Q: How does this minibinder sit on its target, a bacterial DUF3277 family protein?

Target: MGQVKTYNAKEVTIACGSHLVTGLADDSFVSMESGGDGITYKYGCDGEIARAVSPNNTLLIKVTLLQTSDSNSFFQKQHNIDMSPGGDGTFPIMVKDMRGGLLAQADQAWVTKPATRVRGKESNNNEWEIQTGEATMEE

Starting design: SRMKLIMEFLLFLAAAFLGGDDFSDDEVQKFLKDQEGNIGDASDEDFFMDVYNDFKKAAKDATDEEEYDKAMGAVSKALEKFLEQN

A model of the two together, with the target as the first chain:
């Protein structure tokens, strides 16, 4: 079962290629979910236990943006390119805490679907889901 | 790579500004040297320093979060143009 780590939106900074993510909704969280444990256990017929290593180094990253954020246009544009014939809307992603500690990094990431409308205190917000290829997640 | 340098620069500016610190030019130059390991191209260093100085002024003058976000957006746009021209 994968790990899910969540961070207050004010505790992280996110770069997507040359685009800095801005307008993260107040009181929102950035969540990062890894694909799995990387180690599984199998039982033999005689009760033996064997370990199997199955690295899954991908991340699913969710961010919630204010409706007015320019990052909405960026994510939507990248998704549109990805859906176009021959398009490549992928981008590298890097997530750091406010002290500069690297939290996550992937050379390729992409928007999986159009934004989901999420109600905020004063306005509707947009939730974006970003899938990575091979990534590292540090703390 | 130049993309990784740009991403590190963006995150460096974002973190330092939210920490409330005034950067010195020396700290930014050291960051750029540490990231590339090569500062033989003075025109690139001058470009990043110009972007930093423009951002510093805009962020200091910002009166709300929207103006700050626009200052950060201007940094992103300048860096995107830099990539396109090189």
């Amino acid at each position: 079962m994968g790990q899910v780590k969540t961070y207050n939106a004010k505790e992280v900074t996110i770069a997507c290629g040359s685009h800095l993510v801005t307008g993260l909704a107040d009181d929102s969280f950035v969540s990062m979910e890894s694909g799995g444990d990387g180690i599984t256990y199998k039982y033999g017929c005689d009760g033996e236990i064997a370990r199997a290593v199955s690295p899954n180094n991908t991340l699913l990253i969710k961010v919630t943006l204010l409706q007015t954020s320019d990052s909405n246009s960026f994510f939507q544009k990248q998704h549109n390119i990805d859906m176009s014939p021959g398009g490549d809307g992928t981008f590298p992603i890097m997530v750091k805490d406010m002290r500069g500690g690297l939290l996550a990094q992937a050379d390729q990431a992409w928007v999986t679907k159009p934004a989901t409308r999420v109600r905020g205190k004063e306005s509707n917000n947009n939730e974006w889901e970003i899938q990575t290829g091979e990534a590292t997640m540090e703390e | 790579s130049r993309m990784k340098l740009i991403m590190e620069f963006l995150l460096f500016l974002a973190a330092a500004f939210l920490g409330g610190d005034d950067f010195s030019d020396d700290e930014v130059q050291k960051f750029l040297k540490d990231q590339e390991g090569n500062i033989g191209d003075a025109s690139d260093e001058d470009f990043f320093m110009d972007v930093y100085n423009d951002f510093k002024k805009a962020a200091k003058d910002a009166t709300d979060e929207e103006e700050y976000d626009k200052a950060m957006g201007a940094v992103s746009k300048a860096l995107e143009k830099f990539l396109e021209q090189n």

A: Structures and binding outcomes here are all computed predictions, not measurements. On binder helix 1, M7 and L11 cover a patch around target A15 and M94, and E8 pairs with target K96. Helix 4 runs past target S18, L20 and T22. This design is our reference until a mutant improves on it.

Q: Take binder changes E8→K, D69→E, E80→D and L83→F. E8 has that salt bridge, D69 meets target T22 and G23, and the others graze target S18. Does this favour binding?

A: It strongly disfavours predicted binding, and no reliable pose emerges. Lysine facing target K96 may be repelled, though that change isn't isolated.

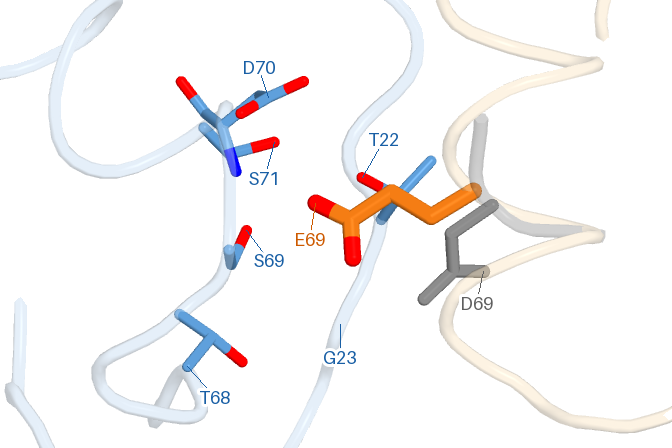
D69→E laid onto the reference pose near target T22, G23 and D70, with the old side chain gray, the new orange and target residues blue. The close-ups each come from a single predicted structure, whose polar contacts are dashed; the text counts only contacts that most of the models share.

Q: Consider M7→F, A14→M, L18→M and D69→E. M7 touches target A15, G17 and P92 through M94; A14, target T13 and L20; L18, target M98. True or false: this mutant binds less tightly?

A: True, far less in the prediction. The pose shifts, F7 loses target A15 and G17, and the binder's E8 salt bridge breaks. Bulkier residues may unseat helix 1.

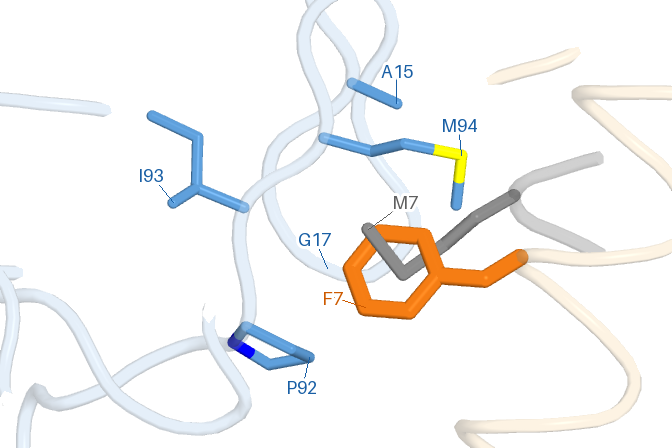
M7→F beside target A15, G17, P92, I93 and M94.

Q: Is K4→V, I6→M and E80→Q a gain, loss or neutral? K4 grazes target M94 and Q105, while I6 rests on target S18, which E80 brushes.

A: A predicted loss. Q80 hydrogen-bonds to target S18, but V4 and M6 make no lasting contact, which may outweigh that bond.

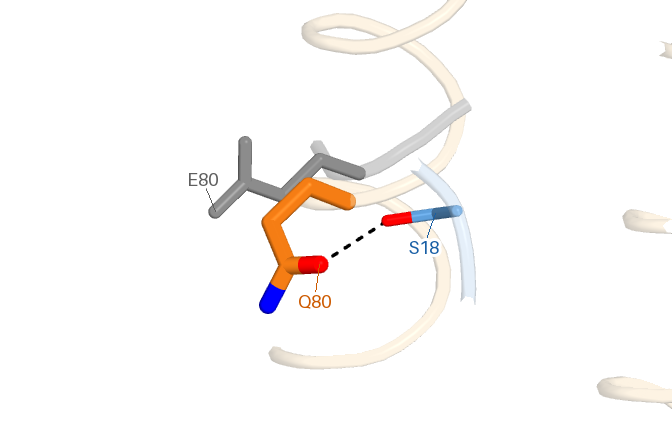
E80→Q beside target S18.

Q: What do A15→I and E80→T do for binding? A15 only skims target T13 and M98, as E80 does target S18.

A: They favour predicted binding, and both enter the reference. I15 nestles against target T13, K96 and M98, probably filling spare space, while T80 hydrogen-bonds to target S18. Either could be responsible.

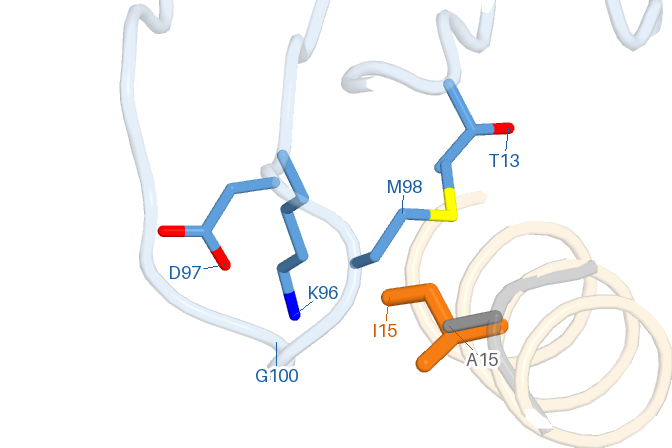
A15→I among target T13, K96 and M98.

Q: L11 covers target T13 through A15, M94 and K96, and binder A14 touches target L20. Is it true that L11→Y with A14→M binds less tightly?

A: Yes, predicted binding is far weaker. Y11 bonds to the backbone of target G100 but abandons most of leucine's patch, and M14 meets target T13 instead. Both may be too large.

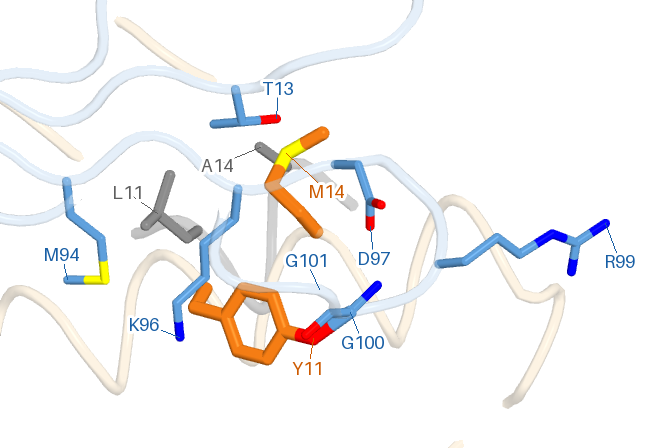
L11→Y and A14→M near target T13, M94, K96 and G100.

Q: How would you label A14→L, E65→D and L83→F? A14 touches target L20, E65 lies near the like-charged target D26, and L83 grazes target S18.

A: A large predicted loss. L14 reaches target T13 and L20, but binder I15 loses target T13, and D65 and F83 hold nothing steadily. Bulk at 14 may displace its neighbour.

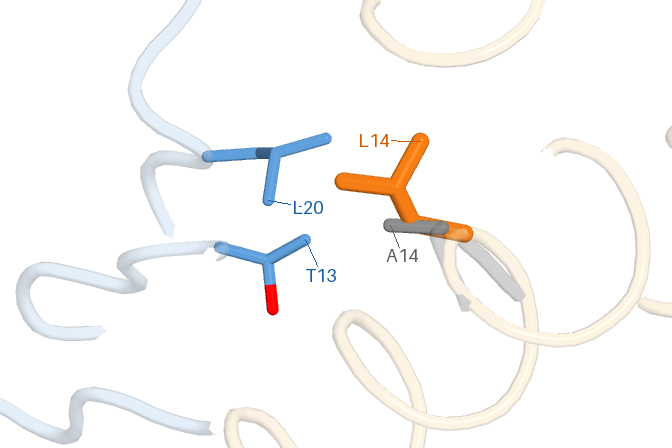
A14→L beside target T13 and L20.

Q: Do I6→F, M7→I and L11→N favour or disfavour binding? I6 touches target S18, and the other two share target A15 and M94.

A: They strongly disfavour it in the model, leaving no trustworthy pose. Polar asparagine and branched isoleucine plausibly fit the hydrophobic patch poorly.

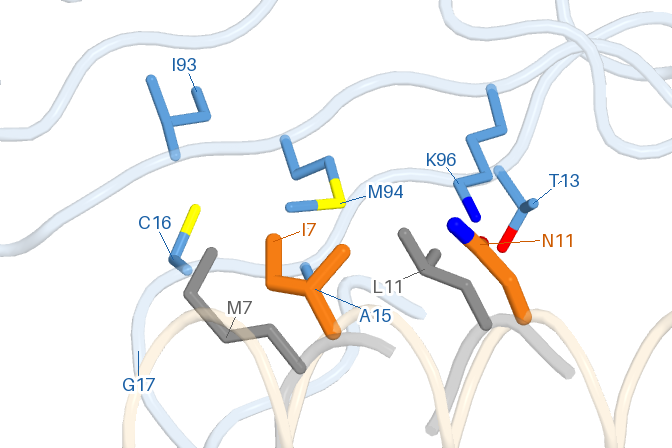
M7→I and L11→N laid onto the reference pose near target A15, M94 and K96.

Q: L11→P and L83→A replace that central leucine and one grazing target S18. True or false: binding weakens?

A: True, as predicted. P11 keeps target T13, A15 and K96 but loses target I14 and M94, and A83 has no stable contact. Proline lacks a backbone NH and may also distort the helix.

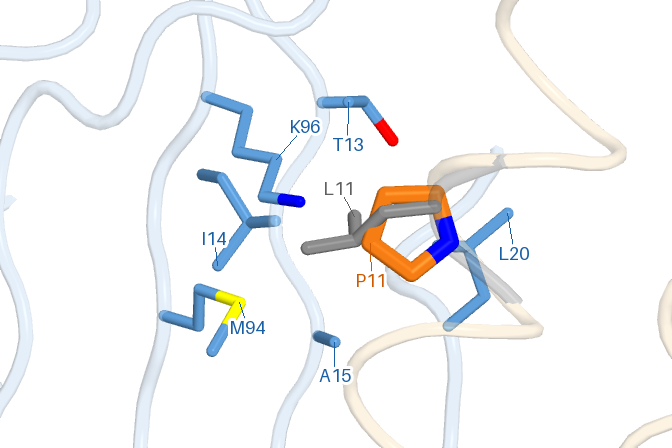
L11→P among target T13, I14, A15, M94 and K96.

Q: Gain, loss or neutral for E65→N and L79→K? E65 sits near target D26, and L79 brushes target S18.

A: A large predicted loss, although the like-charge pairing goes. N65 and K79 only graze the target, while binder I6, L10 and I15 lose contacts. Perhaps L79 supports the helices' arrangement, which a charge could upset.

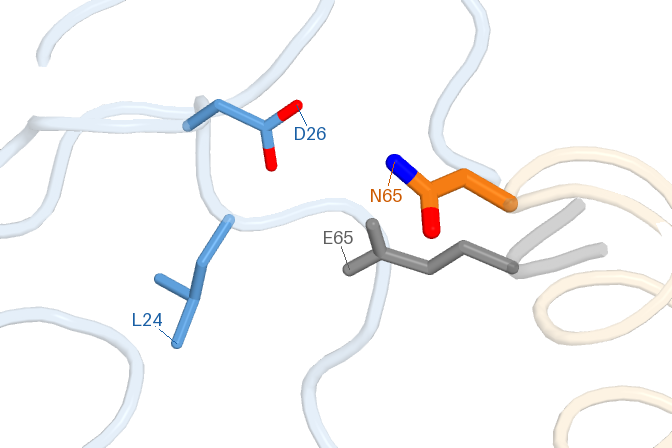
E65→N near target L24 and D26.

Q: Comment on I15→T with L79→D. I15 lies against target T13, K96 and M98, and L79 skims target S18.

A: The pair disfavours predicted binding. T15 makes only glancing contacts, D79 makes no steady one, and binder L18 loses target M98. Threonine seems too small and polar here, though aspartate may share the blame.

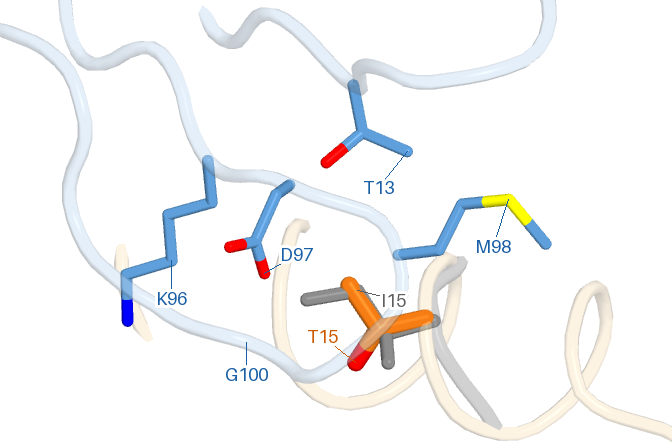
I15→T near target T13, K96 and M98.

Q: Now L10→Q, E66→K and D69→E. L10 touches target S18 and L20, E66 has no steady partner, and D69 meets target T22 and G23. True or false: this binds less tightly?

A: False; it is predicted to bind more tightly and becomes the reference. Q10 keeps leucine's contacts and hydrogen-bonds to the target backbone at G17 and L20. K66 forms a salt bridge with target D70 and bonds to target T68's backbone. E69 bonds to target T22 and target D70's backbone. K66 may offset the neighbouring acids' repulsion, help that earlier D69→E mutants lack.

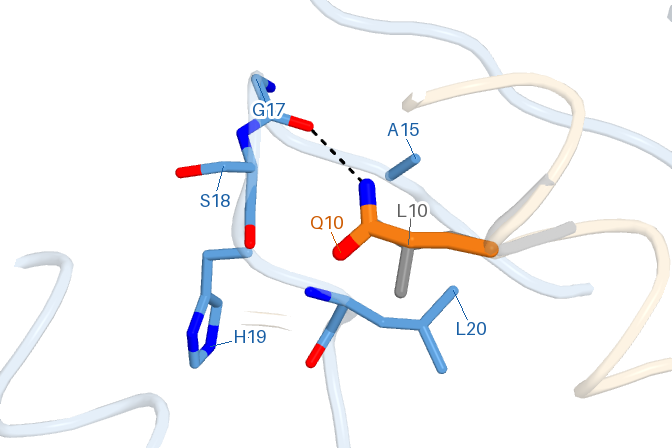
L10→Q beside target G17, S18, H19 and L20.

Q: Which label fits Y68→F with E69→K? Both old residues touch target T22, and E69 also meets target S69 and D70.

A: A large predicted loss. F68 disengages, and K69 merely rests on target T22. Lysine might seem suited to target D70, but glutamate's hydrogen bonds, or tyrosine's hydroxyl, apparently matter more.

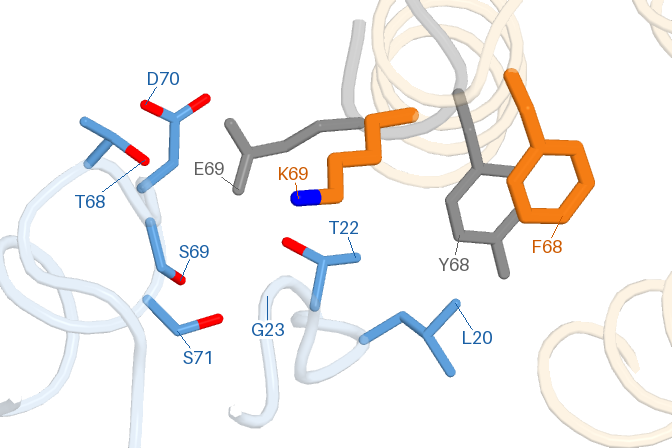
E69→K and Y68→F near target T22, G23 and D70.

Q: Do I6→V, M49→R, G73→R and K81→A favour binding? Only I6 has a steady partner, target S18.

A: They do in the prediction, and all join the reference. V6 keeps target S18, while R49 and A81 stay unengaged. R73 forms a salt bridge with target D70, a likely but unisolated contributor.

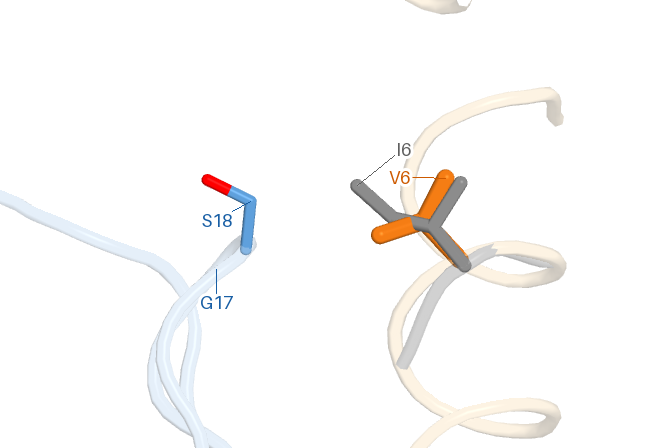
I6→V beside target G17 and S18.

Q: M7 lies between target A15 and M94, and E8 pairs with target K96. Is it true that M7→F with E8→K weakens binding?

A: True, and greatly in the prediction. There is no dependable pose to read, but crowding and charge repulsion would fit the earlier mutants carrying either change.

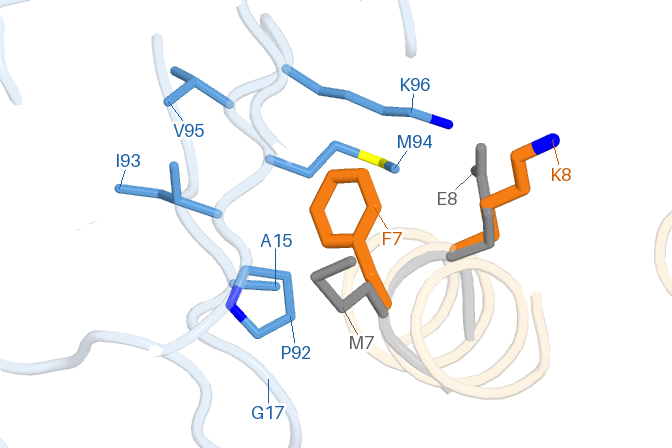
M7→F and E8→K laid onto the reference pose near target A15, M94 and K96.

Q: Label L18→Y with G19→R. L18 touches target M98, and G19 has no lasting contact.

A: A predicted gain, giving a new reference. Y18 stays against target M98, and R19 bonds to that residue's backbone, possibly securing this end of helix 1. Binder R73 also gains target H19 and L20.

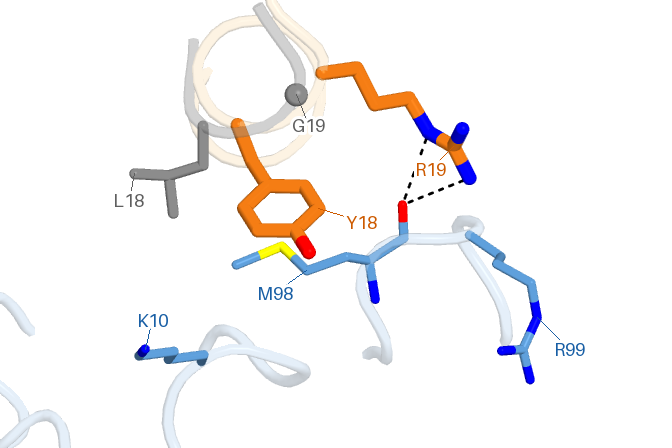
L18→Y and G19→R near target K10, M98 and R99.

Q: How do M3→S, E69→R and S76→Y affect binding? M3 touches target G17 and P92, E69 bonds to target T22 and D70, and S76 to target S18's backbone.

A: They strongly disfavour predicted binding. S3 hardly reaches target P92, R69 and Y76 touch without hydrogen-bonding, and binder E65 loses target G23. Those lost bonds probably contribute.

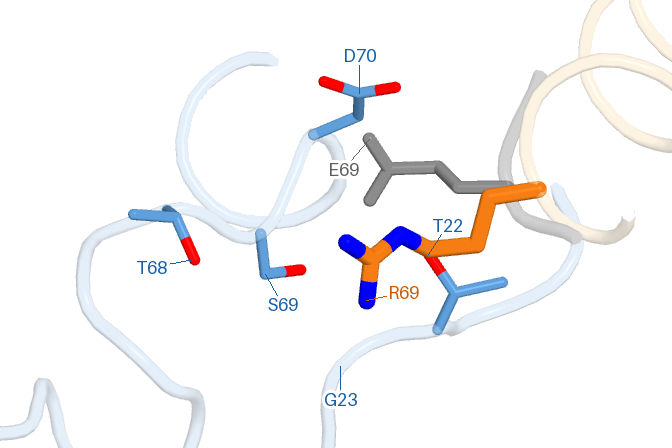
E69→R near target T22, G23 and D70.

Q: Take K4→A, M7→F, A14→M and R19→A. K4 and M7 share target M94, A14 touches target T13 and L20, and R19 bonds to target M98. True or false: binding is weaker?

A: True, far weaker as modelled, with no credible pose. Bulk at 7 and 14 is again suspect, though trimming K4 and R19 may also cost.

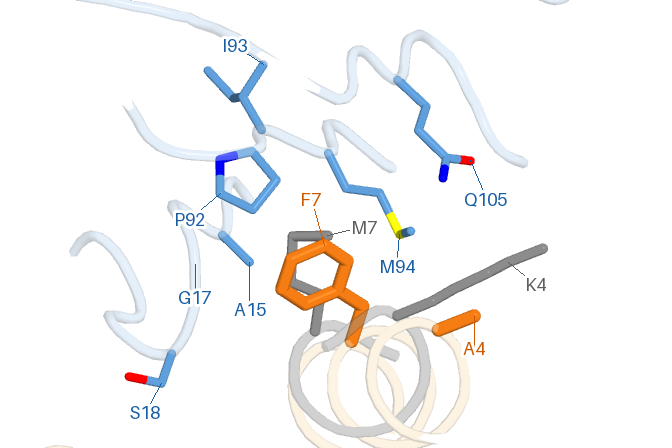
M7→F and K4→A near target P92, M94 and Q105.

Q: Gain, loss or neutral for Q10→N, A14→F, R19→Y and E69→L? Q10 bonds to the target backbone at G17, H19 and L20, and the others sit as just described.

A: A large predicted loss. N10 bonds only to target S18, probably lacking reach, and L69 just grazes target T22. F14 adds target M98 and Y19 keeps the backbone bond there, evidently without compensating.

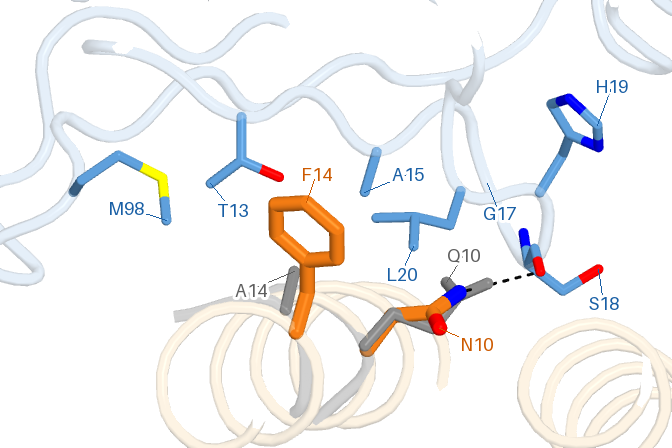
Q10→N and A14→F near target T13, S18, L20 and M98.

Q: Which design is best overall?

A: The one carrying I6→V, L10→Q, A15→I, L18→Y, G19→R, M49→R, E66→K, D69→E, G73→R, E80→T and K81→A. Its predicted binding is far better than the start's, with a confidently modelled interface.

Final design: SRMKLVMEFQLFLAIAFYRGDDFSDDEVQKFLKDQEGNIGDASDEDFFRDVYNDFKKAAKDATDEKEYEKAMRAVSKALTAFLEQN

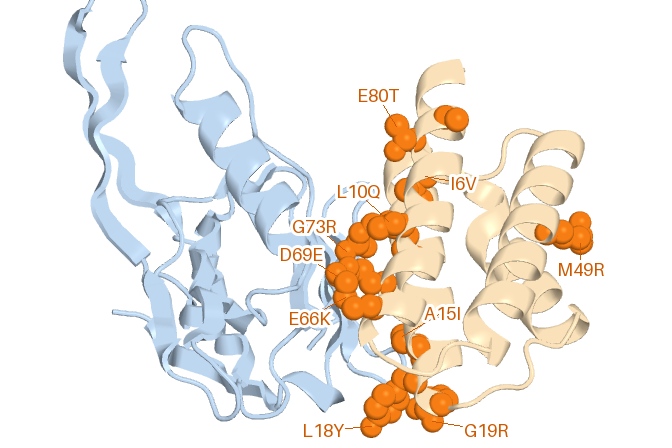
The final complex, with the target pale blue, the binder pale orange and side chains differing from the start as orange spheres.

Q: What does this target want from a binder?

A: On helix 1, the predictions favour snug hydrophobic residues, M7, L11 and I15, across target T13, A15, M94 and M98, with a small A14 and an acidic E8 facing target K96. They favour long polar side chains, Q10 and R19, that reach the target's backbone. On helix 4, they favour E69 bonding to target T22, positive K66 and R73 near target D70, and small hydroxyl residues at 76 and 80 beside target S18.

Because changes come in groups, single-position preferences are inferences. Still, the predictions argue against rings at 7 or 11, asparagine or proline at 11, bulk at 14, positive charge at 8 or 69, and either charge at 79.